# Side-chain swaps in a nanobody designed against NapD

The target was the chaperone NapD from Alphaproteobacteria.

Target sequence: MLNICGCLVHTMPEMTDSVIAAINEIEGGEVHAQEDGRIVVTVEDTETQRASEQIMDMHQIPGVLTVTLTYHHFEEMGASAPNLDQPTH

Starting nanobody (numbered sequentially along the chain): EVQLVESGGGLVQPGGSLTLSCAASGSTYGIIAMAWYRQAPGKKRELVAGINILGYGAYMDSVKGRFTISRDNAKNSVYLQMNSLRAEDTAVYYCAAFQLTDSLTEYWGQGTLVTVSS

Co-folded model of the target and the binder:
């Protein structure tokens, strides 16, 4: 199964570079953009870690204020499943 | 809309301890993190420690192992336990709160002075 989540990571502006470095160490994570303490990230399931676990791990990165889910894309690799796009609220 | 009041500062000898407190009041819905900053005379204000709503803390290297940040979500309060104080820790300490509604807003307290002197 392929599961991709889009996230907005809010960080203390002073810690943006170290937070980006930590996100880039997350196996399924990818930084796409940053502005004023906001980092646009995607995470996807890996063989060792679900996207949801990666999102929770990002809260533990020093400097992260919160992580909000901006979209969710689900793609089943062997059987049909509903495609779900969900804003975070 | 959010008011922050710090307390607990004072004069302490090197190696001593202090606990700083900060209470948020007013329209506190949406506060997702709180932090302590400090400013020594002639220096820029710097982050000391921060804590998010899930309780995960961040610390500057110079205070790791000596300072502990904690929060009481029910009281919208944050605390900084400062142990093994050094002269270099002398500064005005400011509480900050980060509120997320449509956008992220920062609120600042008036500051509390910590003096570490023999």
């Amino acid at each position: 199964m392929l599961n991709i989540c889009g996230c907005l990571v809010h960080t203390m502006p002073e810690m943006t570079d170290s937070v980006i470095a930590a996100i880039n160490e997350i196996e399924g994570g990818e930084v796409h953009a940053q502005e004023d303490g906001r980092i646009v990230v995607t995470v996807e399931d890996t063989e060792t870690q679900r996207a949801s676990e990666q999102i929770m791990d990002m809260h533990q990165i020093p400097g992260v204020l919160t992580v909000t889910l901006t979209y969710h894309h689900f793609e089943e690799m062997g059987a049909s499943a509903p495609n779900l796009d969900q804003p975070t609220h | 809309e959010v008011q922050l009041v710090e307390s607990g500062g004072g004069l302490v000898q090197p190696g001593g301890s202090l606990t700083l407190s900060c209470a948020a009041s007013g329209s506190t819905y949406g506060i997702i993190a709180m932090a302590w900053y400090r400013q020594a005379p002639g220096k820029k204000r710097e982050l000391v420690a921060g804590i998010n709503i899930l309780g995960y803390g961040a610390y500057m290297d110079s205070v790791k192992g000596r300072f502990t940040i904690s929060r009481d979500n029910a009281k919208n309060s944050v605390y900084l336990q400062m142990n093994s104080l050094r002269a270099e820790d002398t500064a005005v300490y400011y509480c900050a709160a980060f509120q997320l509604t449509d956008s992220l807003t920062e609120y600042w307290g008036q500051g509390t002075l910590v003096t570490v002197s023999s």

All structures and binding effects described here were inferred by computation, not measured.

## Round 1: N52Y and Y56A

The swaps N52Y and Y56A were computed to be strongly unfavorable, so the starting design remained the current lead. In the binder's CDR2 loop, Asn52 had hydrogen-bonded to the backbone of target His59 and Val64 and touched Leu65, while Tyr56 had rested against target His59 and Gln60. The variant could not be placed reliably. Losing the hydrogen bonds was a plausible cause, although the swaps were not separated.

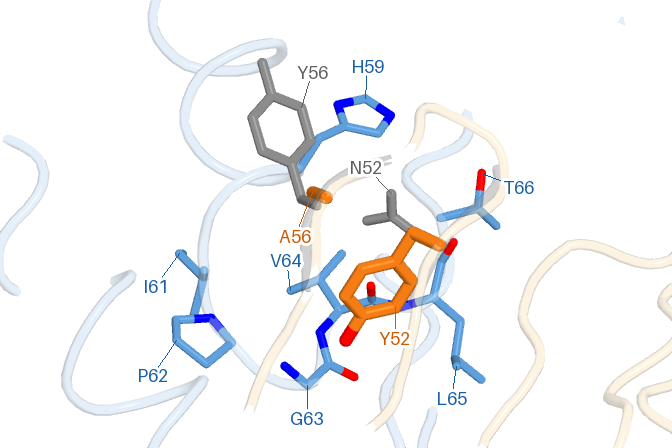
N52Y and Y56A overlaid on the earlier pose near target His59, Val64 and Leu65, with old side chains gray, new ones orange and target residues blue. In every panel, a dashed line is a polar contact in that particular model; the text goes by what most predictions agree on, which may be fewer bonds.

## Round 2: L54N and F98D

With L54N and F98D, the nanobody was expected to be a much weaker binder than the current lead. Leu54 in CDR2 had contacted target His59, and Phe98 in CDR3 had lain against target Leu65. No dependable pose emerged. Both swaps made hydrophobic side chains polar, and a charged aspartate beside the target's leucine may have been especially costly.

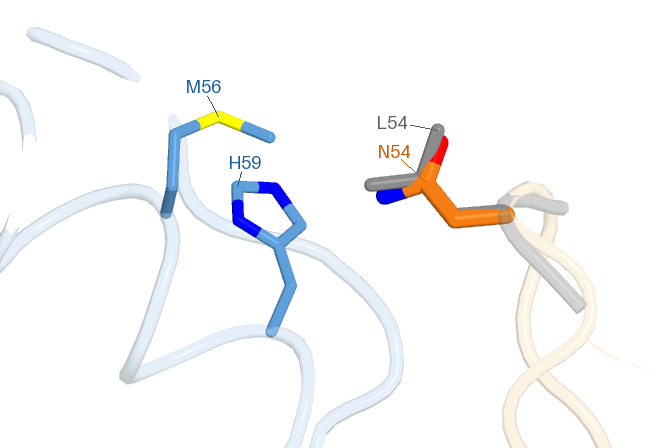
L54N overlaid on the earlier pose, beside target Met56 and His59.

## Round 3: Y29F and F98Y

The pair Y29F and F98Y was favored by the calculation and entered the current lead. Position 29 in CDR1 made no consistent target contact with either side chain. Binder Tyr98 met target Leu65 as phenylalanine had, keeping an aromatic ring on that nonpolar surface. The contacts did not explain the gain or reveal which swap supplied it.

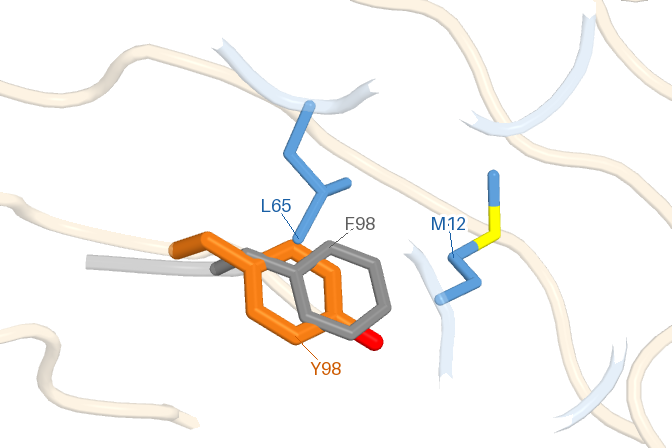
F98Y beside target Met12 and Leu65.

## Round 4: N52T

On its own, N52T was predicted to be highly deleterious and was discarded. The model no longer settled on a binding pose. Threonine can form hydrogen bonds, but it is shorter than asparagine and branches close to the main chain. It probably could not reproduce the amide's bonds to the backbone of target His59 and Val64.

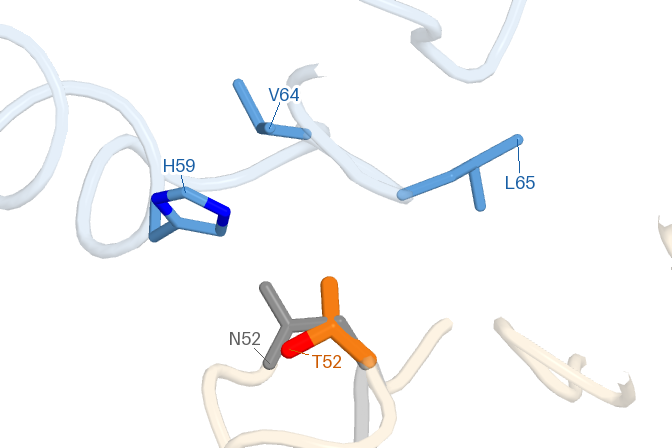
N52T overlaid on the earlier pose, near target His59, Val64 and Leu65.

## Round 5: A33I

The CDR1 swap A33I was expected to hurt binding severely, and the current lead stood. The methyl group of binder Ala33 had sat against target Leu65, whereas the isoleucine variant had no well-defined placement. Since both side chains are nonpolar, the likelier problem was too little room for the larger one.

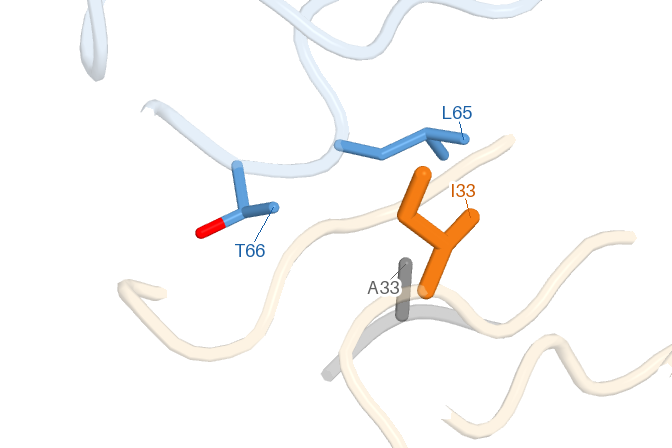
A33I overlaid on the earlier pose, next to target Leu65 and Thr66.

## Round 6: I32F and Y56S

The calculation strongly disfavored I32F with Y56S, and neither was kept. Ile32 in CDR1 had touched target Leu65 and Thr66, and binder Tyr56 had leaned on target Gln60. The new pose was uncertain. A rigid ring may have crowded the first site, or the small serine may have left the second uncovered.

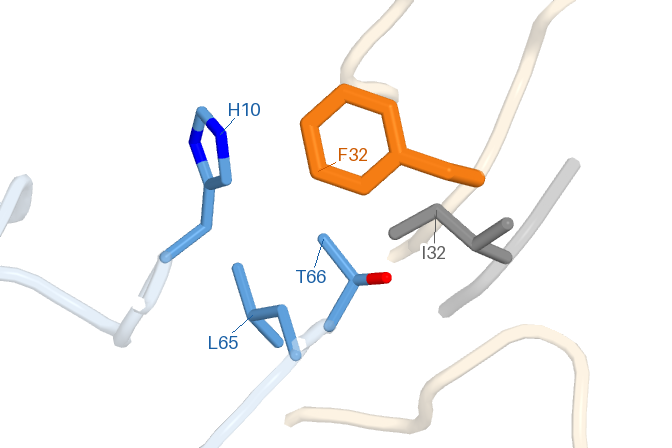
I32F with target His10, Leu65 and Thr66.

## Round 7: N52D and G57K

Combining N52D with G57K was computed to be very unfavorable, leaving the current lead unchanged. No trustworthy complex was obtained. Aspartate resembles asparagine in shape but lacks its hydrogen-bond donor, which the backbone of target His59 and Val64 may have required. Lysine also added length and charge where binder Gly57 had only grazed target Pro62, so either swap could have been responsible.

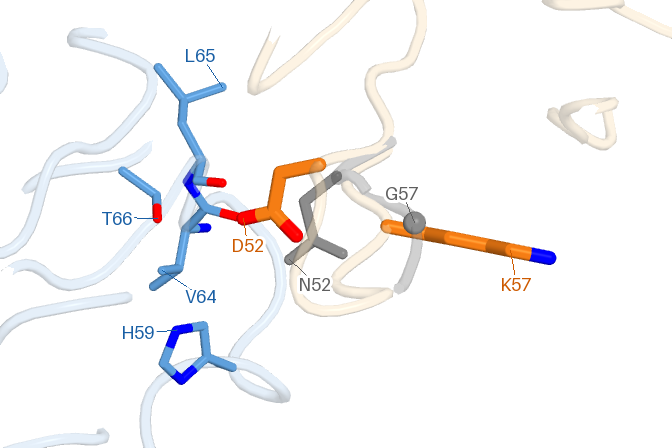
N52D and G57K overlaid on the earlier pose, near target His59, Val64 and Leu65.

## Round 8: I32W and A33F

The variant carrying I32W and A33F was expected to be a far weaker binder and was set aside. Both original CDR1 residues had contacted target Leu65, with Ile32 also reaching target Thr66. The variant lacked a reliable pose, consistent with two large aromatic rings overfilling a closely fitted patch.

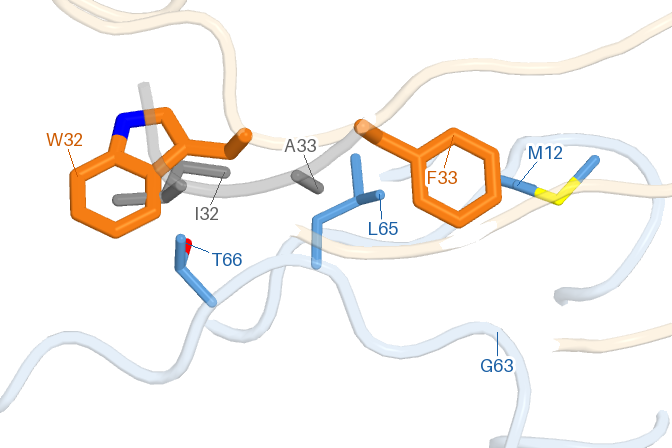
I32W and A33F near target Met12, Gly63, Leu65 and Thr66.

## Round 9: Y56I

Y56I was predicted to be beneficial and was carried forward. Binder Tyr56 had contacted target Gln60, whereas Ile56 reached both Gln60 and Pro62. A compact, branched hydrocarbon plausibly fitted the nonpolar proline ring better. This single swap also showed that the model did not require an aromatic residue here.

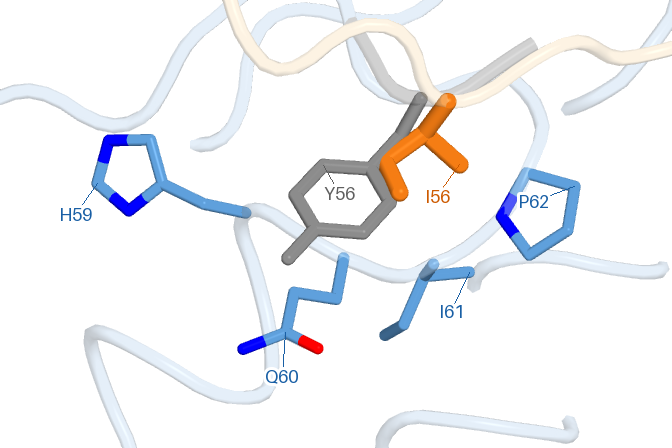
Y56I beside target His59, Gln60 and Pro62.

## Round 10: G50I and Y98L

Together, G50I and Y98L were expected to hurt greatly, and both were dropped. Gly50 in CDR2 had just brushed target Met12, and binder Tyr98 had covered target Leu65. With no credible pose for the variant, added bulk at position 50 and loss of the ring at position 98 both remained possible explanations.

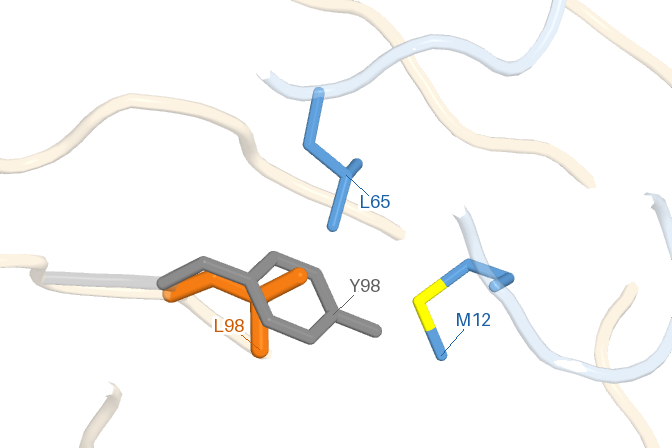
Y98L beside target Met12 and Leu65.

## Round 11: A58Y

The CDR2 swap A58Y was heavily disfavored by the calculation and was not retained. Alanine had touched target Pro62, while tyrosine spread across Met12, Met15, Pro62 and Gly63. Binder Tyr37 and Tyr98 also gained contact with target Met12, but binder Leu47 lost target Met15 and binder Asn52 lost target Leu65. The ring may have disturbed the surrounding fit, although the contacts alone did not account for so large a penalty.

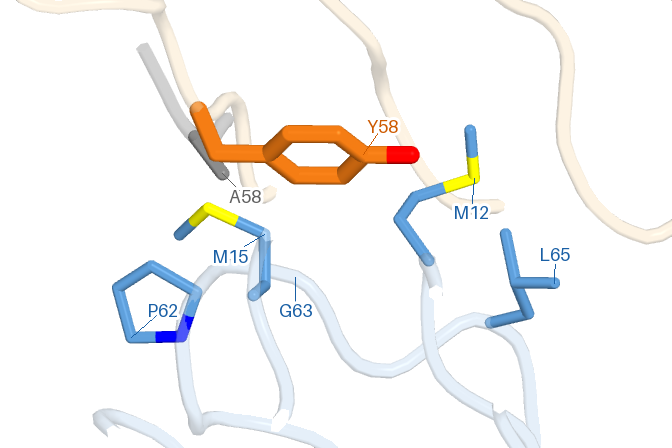
A58Y among target Met12, Met15, Pro62 and Gly63.

## Round 12: I32V and L54Y

I32V with L54Y was computed to be favorable, and both joined the current lead. The smaller Val32 kept target Thr66 but released Leu65. Tyr54 stayed against target His59, where its ring may have suited the flat imidazole. Elsewhere, binder Leu100 gained target Thr68, while binder Leu47 and Asn52 lost target Met15 and Leu65, respectively. Those two losses, also seen with A58Y, were thus tolerable here. Neither swap could be credited alone.

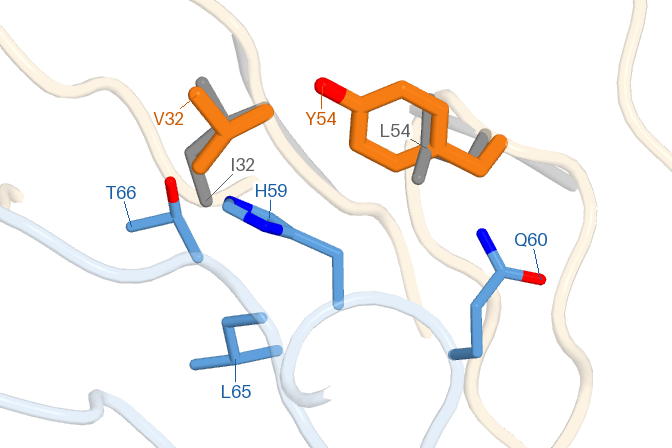
L54Y and I32V with target His59, Gln60, Leu65 and Thr66.

## Round 13: V32N and G50H

V32N and G50H were predicted to be deleterious as a pair, so the current lead was kept. Binder Asn32 still touched target Thr66. Binder His50 contacted target Met12, Pro62, Gly63 and Val64 and hydrogen-bonded to the Gly63 backbone. The nanobody shifted, however, bringing its Ile56 against target Met56 and His59, and its Asn52 traded both backbone bonds for one to the His59 side chain. The new contacts apparently did not compensate for that trade.

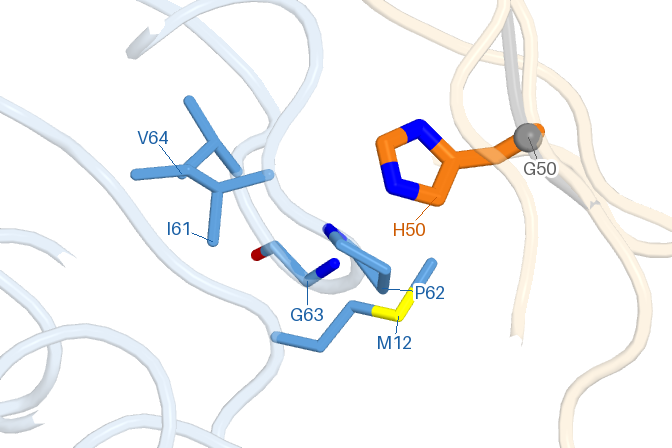
G50H near target Met12, Pro62, Gly63 and Val64, with the old binder overlaid on the new pose.

## Round 14: G50W and N52L

A much weaker binder was expected from G50W with N52L, and neither swap was adopted. Binder Trp50 lay against target Met12 and Pro62, and Leu52 touched target Leu65 but could not replace the asparagine's hydrogen bonds. In the altered pose, binder Met60 reached target Pro62, among other gains, while binder Val32, Ala33 and Leu47 left target Thr66, Leu65 and Glu14, respectively. Extra nonpolar contact seemed a poor substitute for the original arrangement.

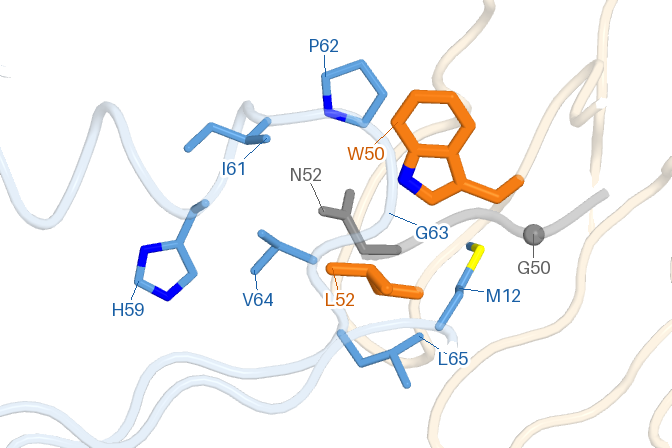
N52L and G50W near target Met12, His59, Pro62, Val64 and Leu65.

## Round 15: A33I

Applied to the updated current lead, A33I was again computed to be strongly unfavorable and was rejected. This time a pose was obtained, in which Ile33 touched target Met12 and Gly63 as well as Leu65. The binder had moved, separating its Val32 from target Thr66 and breaking both bonds from its Asn52 to the target backbone. This supported the inference that a larger residue here pushed the interface out of register.

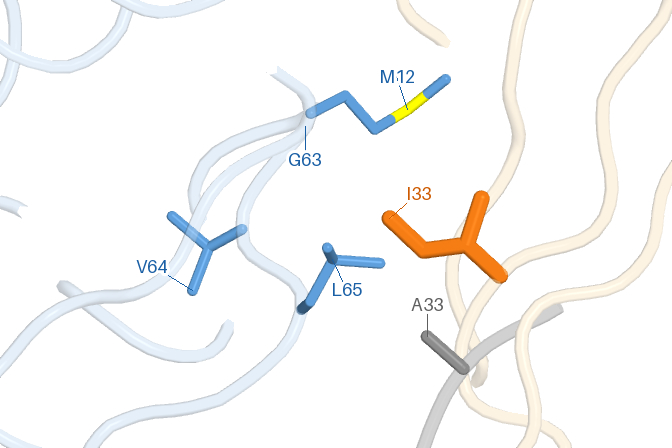
A33I with target Met12, Gly63, Val64 and Leu65.

## Round 16: N52M

N52M was predicted to be severely deleterious and was not carried forward. The variant could not be positioned with confidence. Methionine's flexible thioether offers no equivalent of the amide, so the probable cause was again loss of the bonds to the backbone of target His59 and Val64.

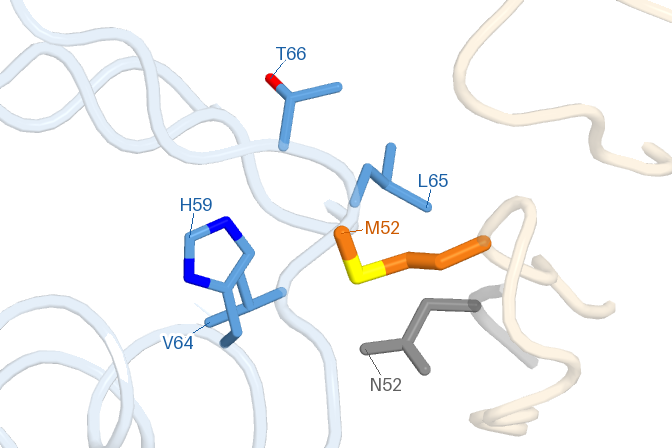
N52M near target His59, Val64, Leu65 and Thr66.

## The resulting design

The best design was the one from round 12, carrying Y29F, I32V, L54Y, Y56I and F98Y. It was expected to be a much stronger binder than the starting nanobody, and its interface was modelled with confidence.

Final sequence: EVQLVESGGGLVQPGGSLTLSCAASGSTFGIVAMAWYRQAPGKKRELVAGINIYGIGAYMDSVKGRFTISRDNAKNSVYLQMNSLRAEDTAVYYCAAYQLTDSLTEYWGQGTLVTVSS

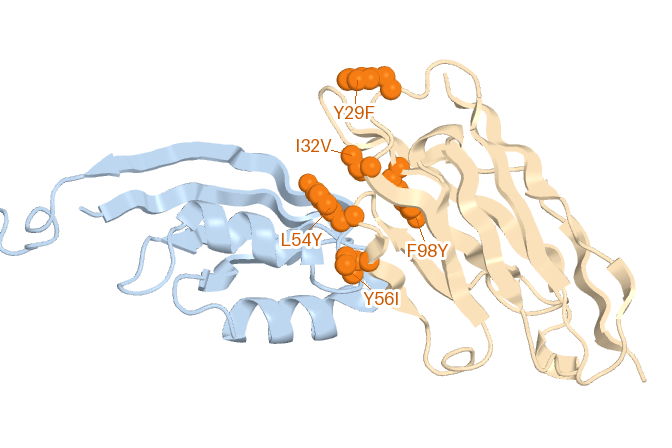
The final complex, with the target pale blue, the binder pale orange and side chains that differ from the start as orange spheres.

## What the predictions favored against NapD

The clearest preference was for asparagine at binder position 52, hydrogen-bonded to the backbone of target His59 and Val64. Every variant that replaced it, or shifted it off that backbone, was disfavored.

Around this anchor, the predictions favored a small Ala33 and an aromatic residue at position 98 against target Leu65, and a branched Ile56 and small Ala58 against target Pro62. Val32 on target Thr66 and Tyr54 on target His59 were favored jointly, and the evidence at position 98 likewise came only from paired swaps. Other contacts were never varied. Framework Tyr37 hydrogen-bonded to target Glu14, with binder Leu47 and Met60 alongside, and CDR3 Leu100 and Leu104 met target Thr68 and His10, respectively.

The calculations argued against bulk at binder positions 33 and 58. They also disfavored every variant with an enlarged position 50 or an aromatic ring at position 32, although those swaps were never isolated. Larger side chains often touched more of NapD while lowering predicted binding, so the favored interface was a close fit that preserved the Asn52 hydrogen bonds without crowding the neighboring positions.